Researcher: The target is a helix-turn-helix transcriptional regulator from Sutcliffiella, possibly just one domain. The site is mainly one helix and its neighbouring loops, and the binder is a nanobody.

Target: MPIKGFTCNLRLMFAEEKMKSPNFTQGKFAKRIGLSTTALSALVTERSLPSFEVAYSIAKELNRPIERIWVKFDDRVEVKESDRV

Starting nanobody: DVQLVESGGGLVHPGGSLRLSCAASGRTVSNFVMGWFRQAPGKDREFVAAIDMSNGRTYYADSVQGRFTISRDNDKNSVYLQMNSLKPEDTAVYYCAAYDLELDDGEPNDSVYWGRGTQVTVSS

A model of the two together, with the target as the first chain:
Amino acid sequence: MPIKGFTCNLRLMFAEEKMKSPNFTQGKFAKRIGLSTTALSALVTERSLPSFEVAYSIAKELNRPIERIWVKFDDRVEVKESDRV
Amino acid sequence: DVQLVESGGGLVHPGGSLRLSCAASGRTVSNFVMGWFRQAPGKDREFVAAIDMSNGRTYYADSVQGRFTISRDNDKNSVYLQMNSLKPEDTAVYYCAAYDLELDDGEPNDSVYWGRGTQVTVSS
């Protein structure tokens, strides 16, 4: 369930990463950015939103813009990513 | 323990449409991320689209955004890829994939399942 109208694409992006790089795991990713596995799991399952510092670190490590990871689905977010019916 | 079977591939002219299907069996995939990858001859496998089976959220590669639509049917344990405005560069073998991130608890995870692929050819 989204928190404050943000959807989180981490599950989808981590699936893409695992399929491209078989050695990828959430645990290794958490370690590289200094985040506990519990904290990362809470973000992935949408039980929390990140601080700006954590969001910045995740975006940098994934090489993805923050707004592509956490998308405001009731806002001016680009419809092309979510224009399925 | 999950088997994925793709169907719906074929030959179409540029500008045409195809609908791919992927049926999963062995386990219910309602909590998986499912998606499509494609591989053209001589190229690396590339991401096309993914859907979170639990909530219906979708994610697309930039190259297909606006032309392809991924959808799910949890009752049929299946995902679909509607491909419109097809271009010759969309020619590839399309693979269905499924991933259970809930098993990725900090250990290496071999819970990625792949189908055998279906050929899509876009040619005049």
């Amino acid at each position: 369930m989204p928190i404050k109208g943000f959807t989180c694409n981490l599950r989808l992006m981590f699936a893409e990463e695992k399929m491209k790089s078989p050695n990828f795991t959430q645990g290794k990713f958490a370690k590289r950015i200094g985040l506990s596995t519990t904290a990362l799991s809470a973000l992935v399952t949408e039980r929390s939103l990140p601080s700006f510092e954590v969001a910045y670190s995740i975006a940098k490590e994934l090489n993805r813009p923050i707004e592509r990871i956490w998308v405001k689905f009731d806002d001016r977010v680009e419809v092309k990513e979510s224009d399925r019916v | 323990d999950v088997q994925l079977v793709e169907s719906g591939g074929g030959l179409v002219h540029p500008g045409g449409s195809l609908r791919l299907s992927c049926a999963a069996s062995g386990r219910t995939v309602s909590n998986f991320v499912m998606g499509w990858f494609r591989q053209a001859p001589g190229k690396d496998r590339e991401f096309v689209a993914a859907i979170d089976m639990s909530n219906g959220r979708t994610y697309y590669a930039d190259s297909v955004q606006g032309r392809f639509t991924i959808s799910r049917d949890n009752d049929k344990n299946s995902v679909y890829l509607q491909m419109n405005s097809l271009k010759p560069e969309d020619t590839a073998v399309y693979y269905c994939a499924a991933y259970d991130l809930e098993l990725d608890d900090g250990e290496p995870n071999d819970s990625v399942y792949w189908g055998r692929g279906t050929q899509v050819t876009v040619s005049s």

Modeller: Numbering is sequential along each chain, not an antibody scheme. All structures and outcomes here are computed, with the predicted interface judged and nothing measured.

Researcher: Binder V33 in CDR1 touches target R11, L12 and A15, and A97 in CDR3 touches target M19. Any binding penalty from V33Y+A97W?

Modeller: Yes, a penalty is predicted, and no reliable pose emerges. Two aromatic rings may crowd the helix, though either could be responsible. The starting design stays.

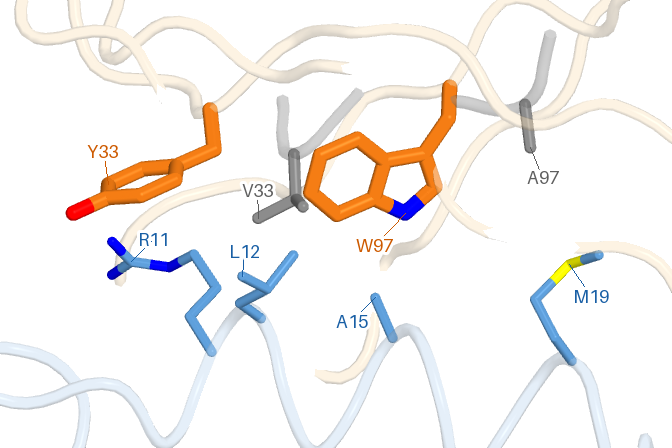
V33Y+A97W beside target R11, L12, A15 and M19, with old side chains gray, new ones orange and target residues blue. Throughout, dashed lines are the polar contacts of just the one model drawn; the text goes by what most predictions agree on, which may be fewer bonds.

Researcher: In CDR3, Y99 lies against target A15 and K18, and V112 against K18 and M19. Does Y99N+V112K raise, lower or preserve binding?

Modeller: It raises predicted binding greatly, making this the best design so far. N99 hydrogen-bonds to the target backbone at A15, and K112 at K18 and S21. Both also touch M19. These polar anchors probably help, though the pair doesn't separate their contributions.

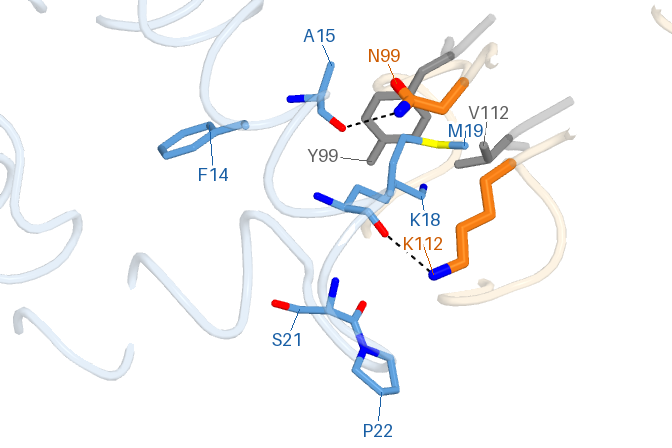
Y99N+V112K with target A15, K18, M19 and S21.

Researcher: R57 in CDR2 touches target T7 and forms a salt bridge with E46, while N99 bonds to A15. Is R57L+N99M better, worse or equivalent?

Modeller: A much worse binder, as modelled, so we drop it. L57 only touches target L12. M99 rests on the helix without hydrogen bonding, and K112 loses its bond to S21. Greasy contacts seem a poor substitute for the polar ones.

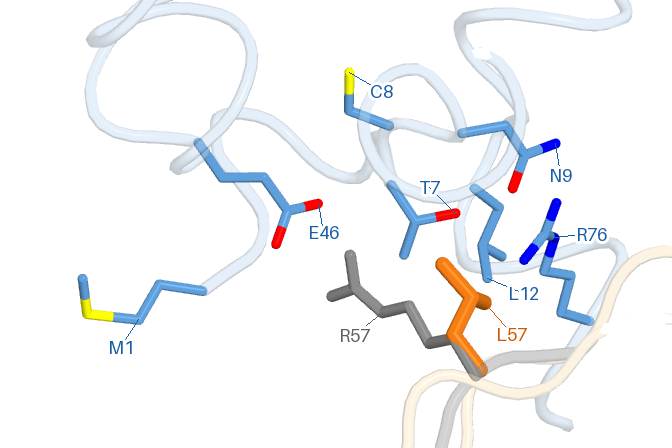
R57L with target T7, L12 and E46.

Researcher: D104 in CDR3 touches target T25 and bonds to Q26's backbone; K112 bonds to K18 and S21. Does D104E+K112L do anything to binding?

Modeller: Yes, it is expected to weaken it, so neither stays. E104 finds no stable contact, and L112 touches target M19 and P22 but cannot donate lysine's hydrogen bonds. N99 also loses its bond to A15, suggesting these anchors support each other.

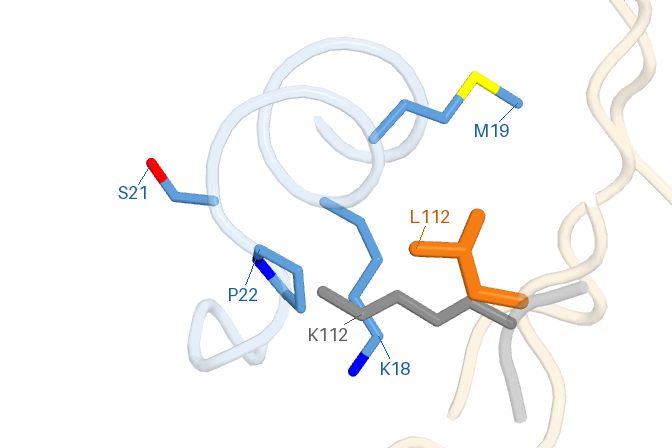
K112L with target K18, M19, S21 and P22.

Researcher: Y59 in CDR2 covers target L12 and M13 and bonds to R64. What is expected from Y59H+D104Y, which also replaces the aspartate beside T25 and Q26?

Modeller: Binding is likely comparable to the best design so far, which stays. H59 gives up M13 but bonds to target E16 and R64, while Y104 rests on T37 and S41. Gains and losses may cancel.

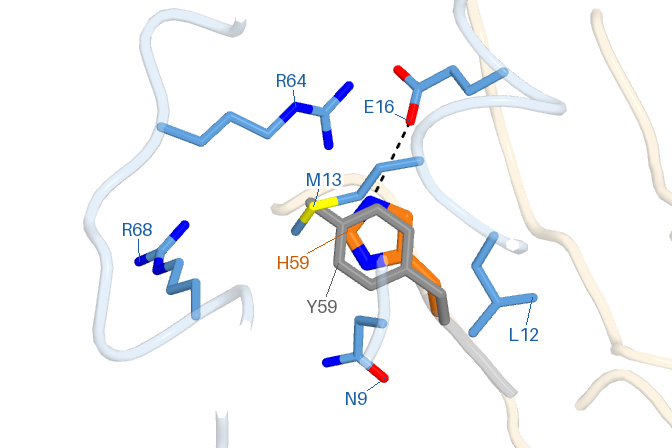
Y59H with target L12, M13, E16 and R64.

Researcher: I51 in CDR2 only grazes target L12. Any penalty from I51Q+D104Y, again replacing Q26's partner?

Modeller: None predicted, and no bonus, so nothing is kept. Q51 also just grazes L12, and Y104 makes no lasting contact. The aspartate's bond to Q26 appears dispensable.

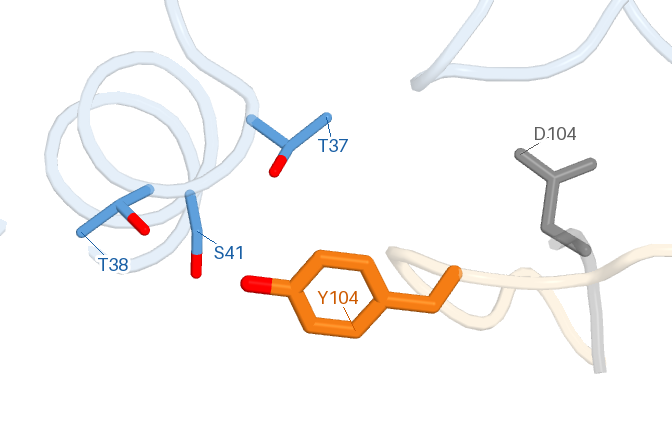
D104Y with target T37, T38 and S41, the old binder overlaid on the new pose.

Researcher: S111 in CDR3 has no stable target contact, whereas D104 meets T25 and Q26. Does D104E+S111F raise, lower or preserve binding?

Modeller: It sharply lowers predicted binding and is discarded. The pose is uncertain, so contacts can't explain why. Phenylalanine might disturb the loop, but glutamate could contribute too.

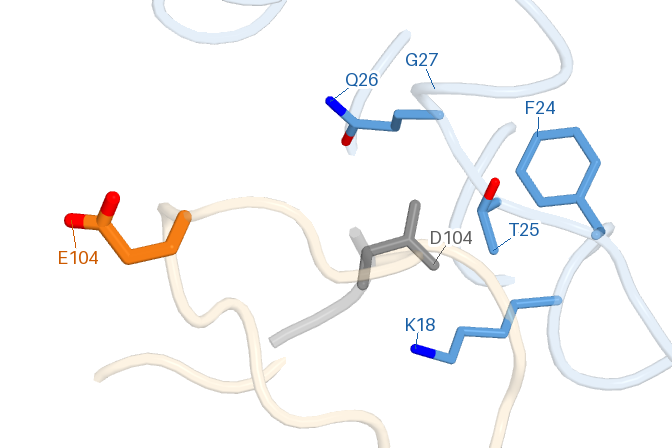
D104E overlaid on the earlier design's pose, near target T25 and Q26.

Researcher: L101 in CDR3 now touches target R11 and A15. Is L101P better, worse or equivalent?

Modeller: A better predicted binder, and now the best design so far. P101 keeps both contacts and adds target F14, while the backbone of binder D100 gains a bond to K18. Proline's ring may hold the loop in a shape that suits the helix.

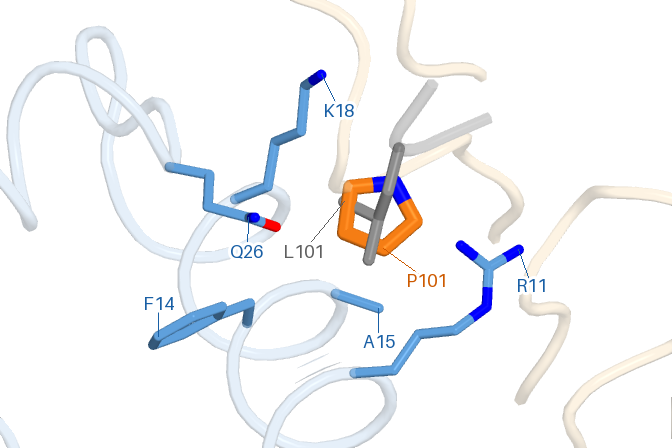
L101P with target R11, F14, A15 and K18.

Researcher: S54 in CDR2 makes no consistent target contact. Does S54T do anything?

Modeller: Not really; it is predicted to be neutral, and serine stays. The added methyl only brushes target R11, probably too lightly to matter.

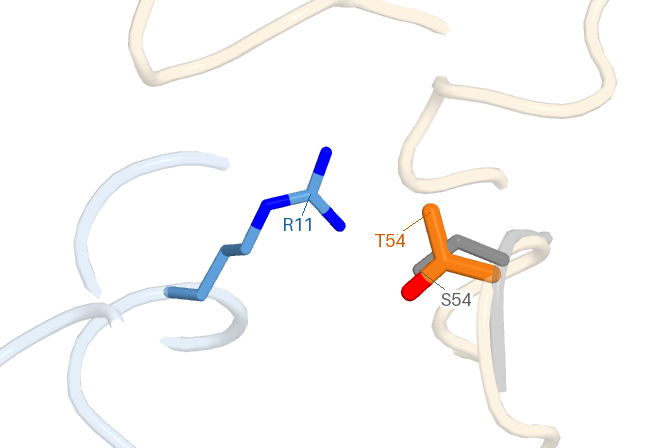
S54T beside target R11.

Researcher: N99 bonds to target A15 and touches K18 and M19; E102 in CDR3 skims R11, Q26, V44 and T45. What is expected from N99D+E102D?

Modeller: Binding is likely much impaired, so both are dropped. D99 forms a salt bridge with target K18, but aspartate can't donate the bond to A15. D102 has no steady partner, and the bonds from D100 to K18 and K112 to S21 disappear. One charge pair apparently can't replace that network.

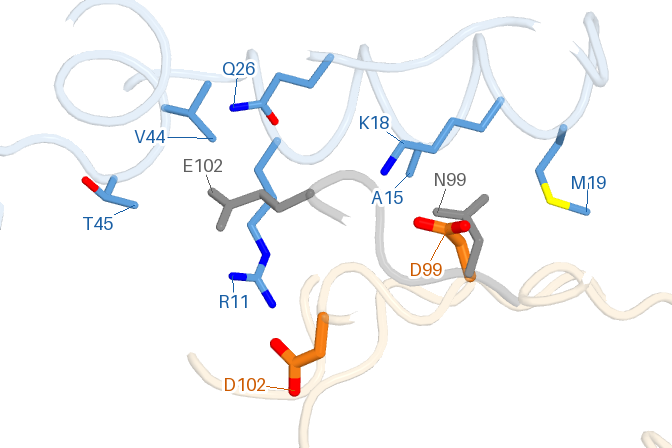
N99D+E102D with target R11, A15, K18, M19 and Q26.

Researcher: Any penalty from N99Y alone, putting the original residue in place of the asparagine bonded to target A15?

Modeller: Yes, a large predicted penalty, so asparagine stays. Y99 touches target A15 and K18 without the hydrogen bond. D100 loses its bond to K18, and P101 leaves R11 and A15. This isolates position 99, where a compact donor seems to seat the neighbouring loop.

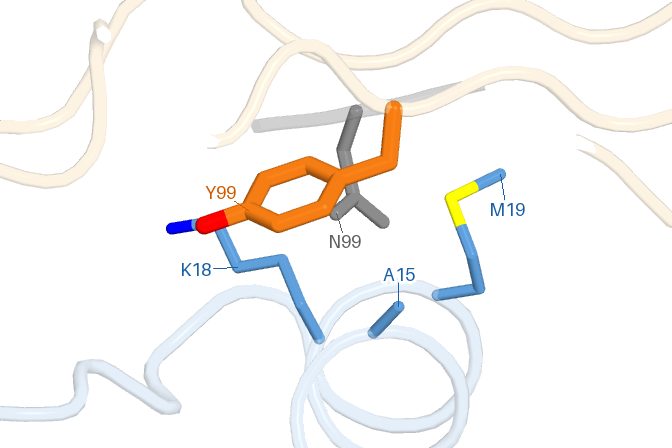
N99Y with target A15, K18 and M19.

Researcher: Y59 covers target L12 and M13, and K112 bonds to the backbone at K18 and S21. Does Y59T+K112D raise, lower or preserve binding?

Modeller: It lowers it greatly in the prediction and isn't kept. T59 retains only L12. D112 forms a salt bridge with target K18, but its backbone-directed bonds vanish, along with the bonds from N99 and D100. Lost anchoring is a plausible cause, as is reduced hydrophobic cover.

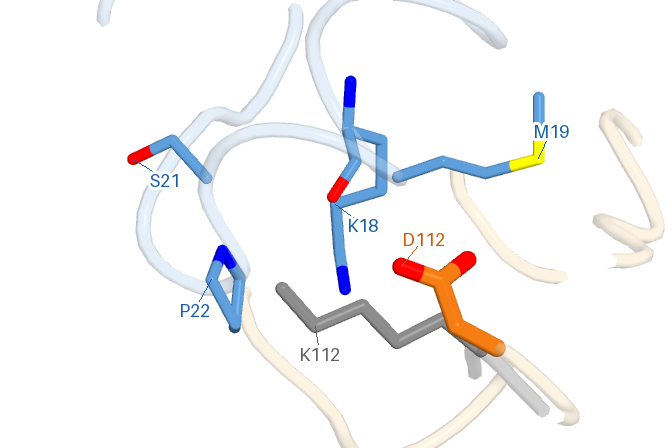
K112D with target K18, M19, S21 and P22.

Researcher: Take Y59D+N99G, replacing the ring over target L12 and M13 and the amide bonded to A15. Better, worse or equivalent?

Modeller: A worse predicted binder, also dropped. D59 forms salt bridges with target R64 and R68 but sits near the like-charged E16, and binder D62 loses R68. G99 scarcely reaches M19, and D100's bond to K18 goes. Repulsion and the missing amide could both contribute.

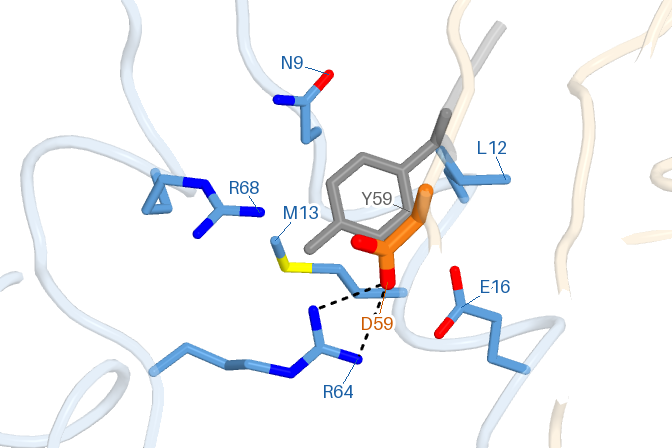
Y59D with target L12, E16, R64 and R68.

Researcher: Y59 touches target L12 and M13. D100 in CDR3 forms a salt bridge with R11 and bonds to K18 through its own backbone. Does Y59L+D100E do anything?

Modeller: Yes, it strengthens predicted binding and becomes the best design so far. L59 keeps both hydrophobic contacts, and E100 keeps K18 but not R11. The pose shifts: binder E102 now touches target T25 and bonds to Q26's backbone, while N31 loses R11 and P101 loses A15. The new seating may explain the gain, but neither mutation can take sole credit.

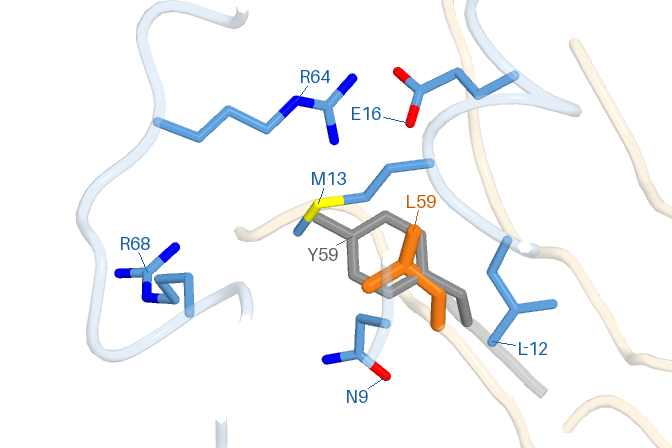
Y59L with target L12, M13, E16 and R64.

Researcher: I51 grazes target L12, and N99 still bonds to A15. What is expected from I51V+N99W?

Modeller: Binding is likely far weaker, so neither is kept. V51 grazes L12 as before, but W99 touches only A15. Binder F37, A97 and E100 lose contacts with target K20, M19 and K18, respectively. The bulky ring probably pushes the surfaces apart.

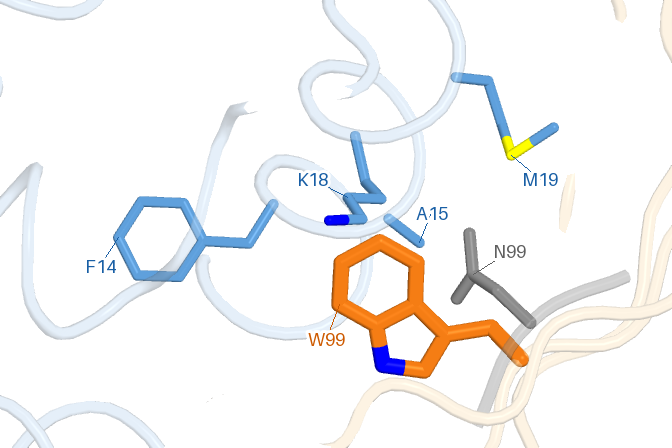
N99W with target A15, K18 and M19.

Researcher: R57 touches target T7 and pairs with E46. Any penalty from R57F?

Modeller: Yes, a penalty is predicted, so arginine stays. F57 touches target T7, F73 and R76, but that packing apparently doesn't repay the lost salt bridge.

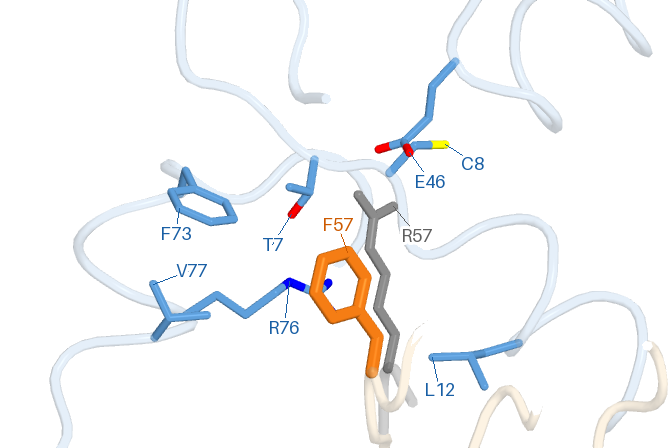
R57F with target T7, E46, F73 and R76.

Researcher: Which design is best overall?

Modeller: The one carrying Y59L+Y99N+D100E+L101P+V112K. Its modelled interface is confident, and its predicted binding is far better than the starting design's.

Final nanobody: DVQLVESGGGLVHPGGSLRLSCAASGRTVSNFVMGWFRQAPGKDREFVAAIDMSNGRTLYADSVQGRFTISRDNDKNSVYLQMNSLKPEDTAVYYCAANEPELDDGEPNDSKYWGRGTQVTVSS

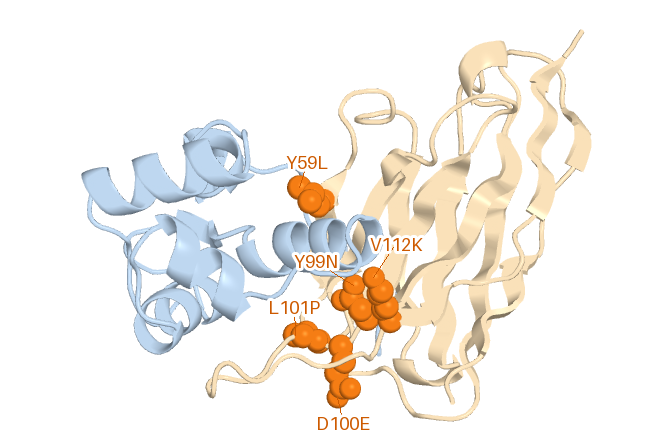
The final complex, with the target pale blue, the binder pale orange and side chains that differ from the start as orange spheres.

Researcher: What does this target want from a binder?

Modeller: The predictions favor hydrogen-bond donors aimed at its backbone: a compact asparagine at binder position 99 for target A15, and lysine at 112 for K18 and S21. Position 99 has the firmer evidence, since 112 never changes alone. Proline at 101 seems to shape the loop, alongside E100's backbone bond to target K18 and E102's bond to Q26.

They also favor hydrophobic cover, with binder L59 over target L12 and M13, small V33 and A97 against the helix, and framework F37 and W114 on M19. Binder R57 is best left paired with target E46. Binder D52 and D62 pair with target R11 and R68, though neither is varied. Positions 51 and 54 look tolerant, and 104 accepts tyrosine.

The predictions argue against aromatic bulk at 99 or at 33 and 97 together, hydrophobic replacements at 57, and trading the backbone-directed bonds at 99 or 112 for a salt bridge with target K18.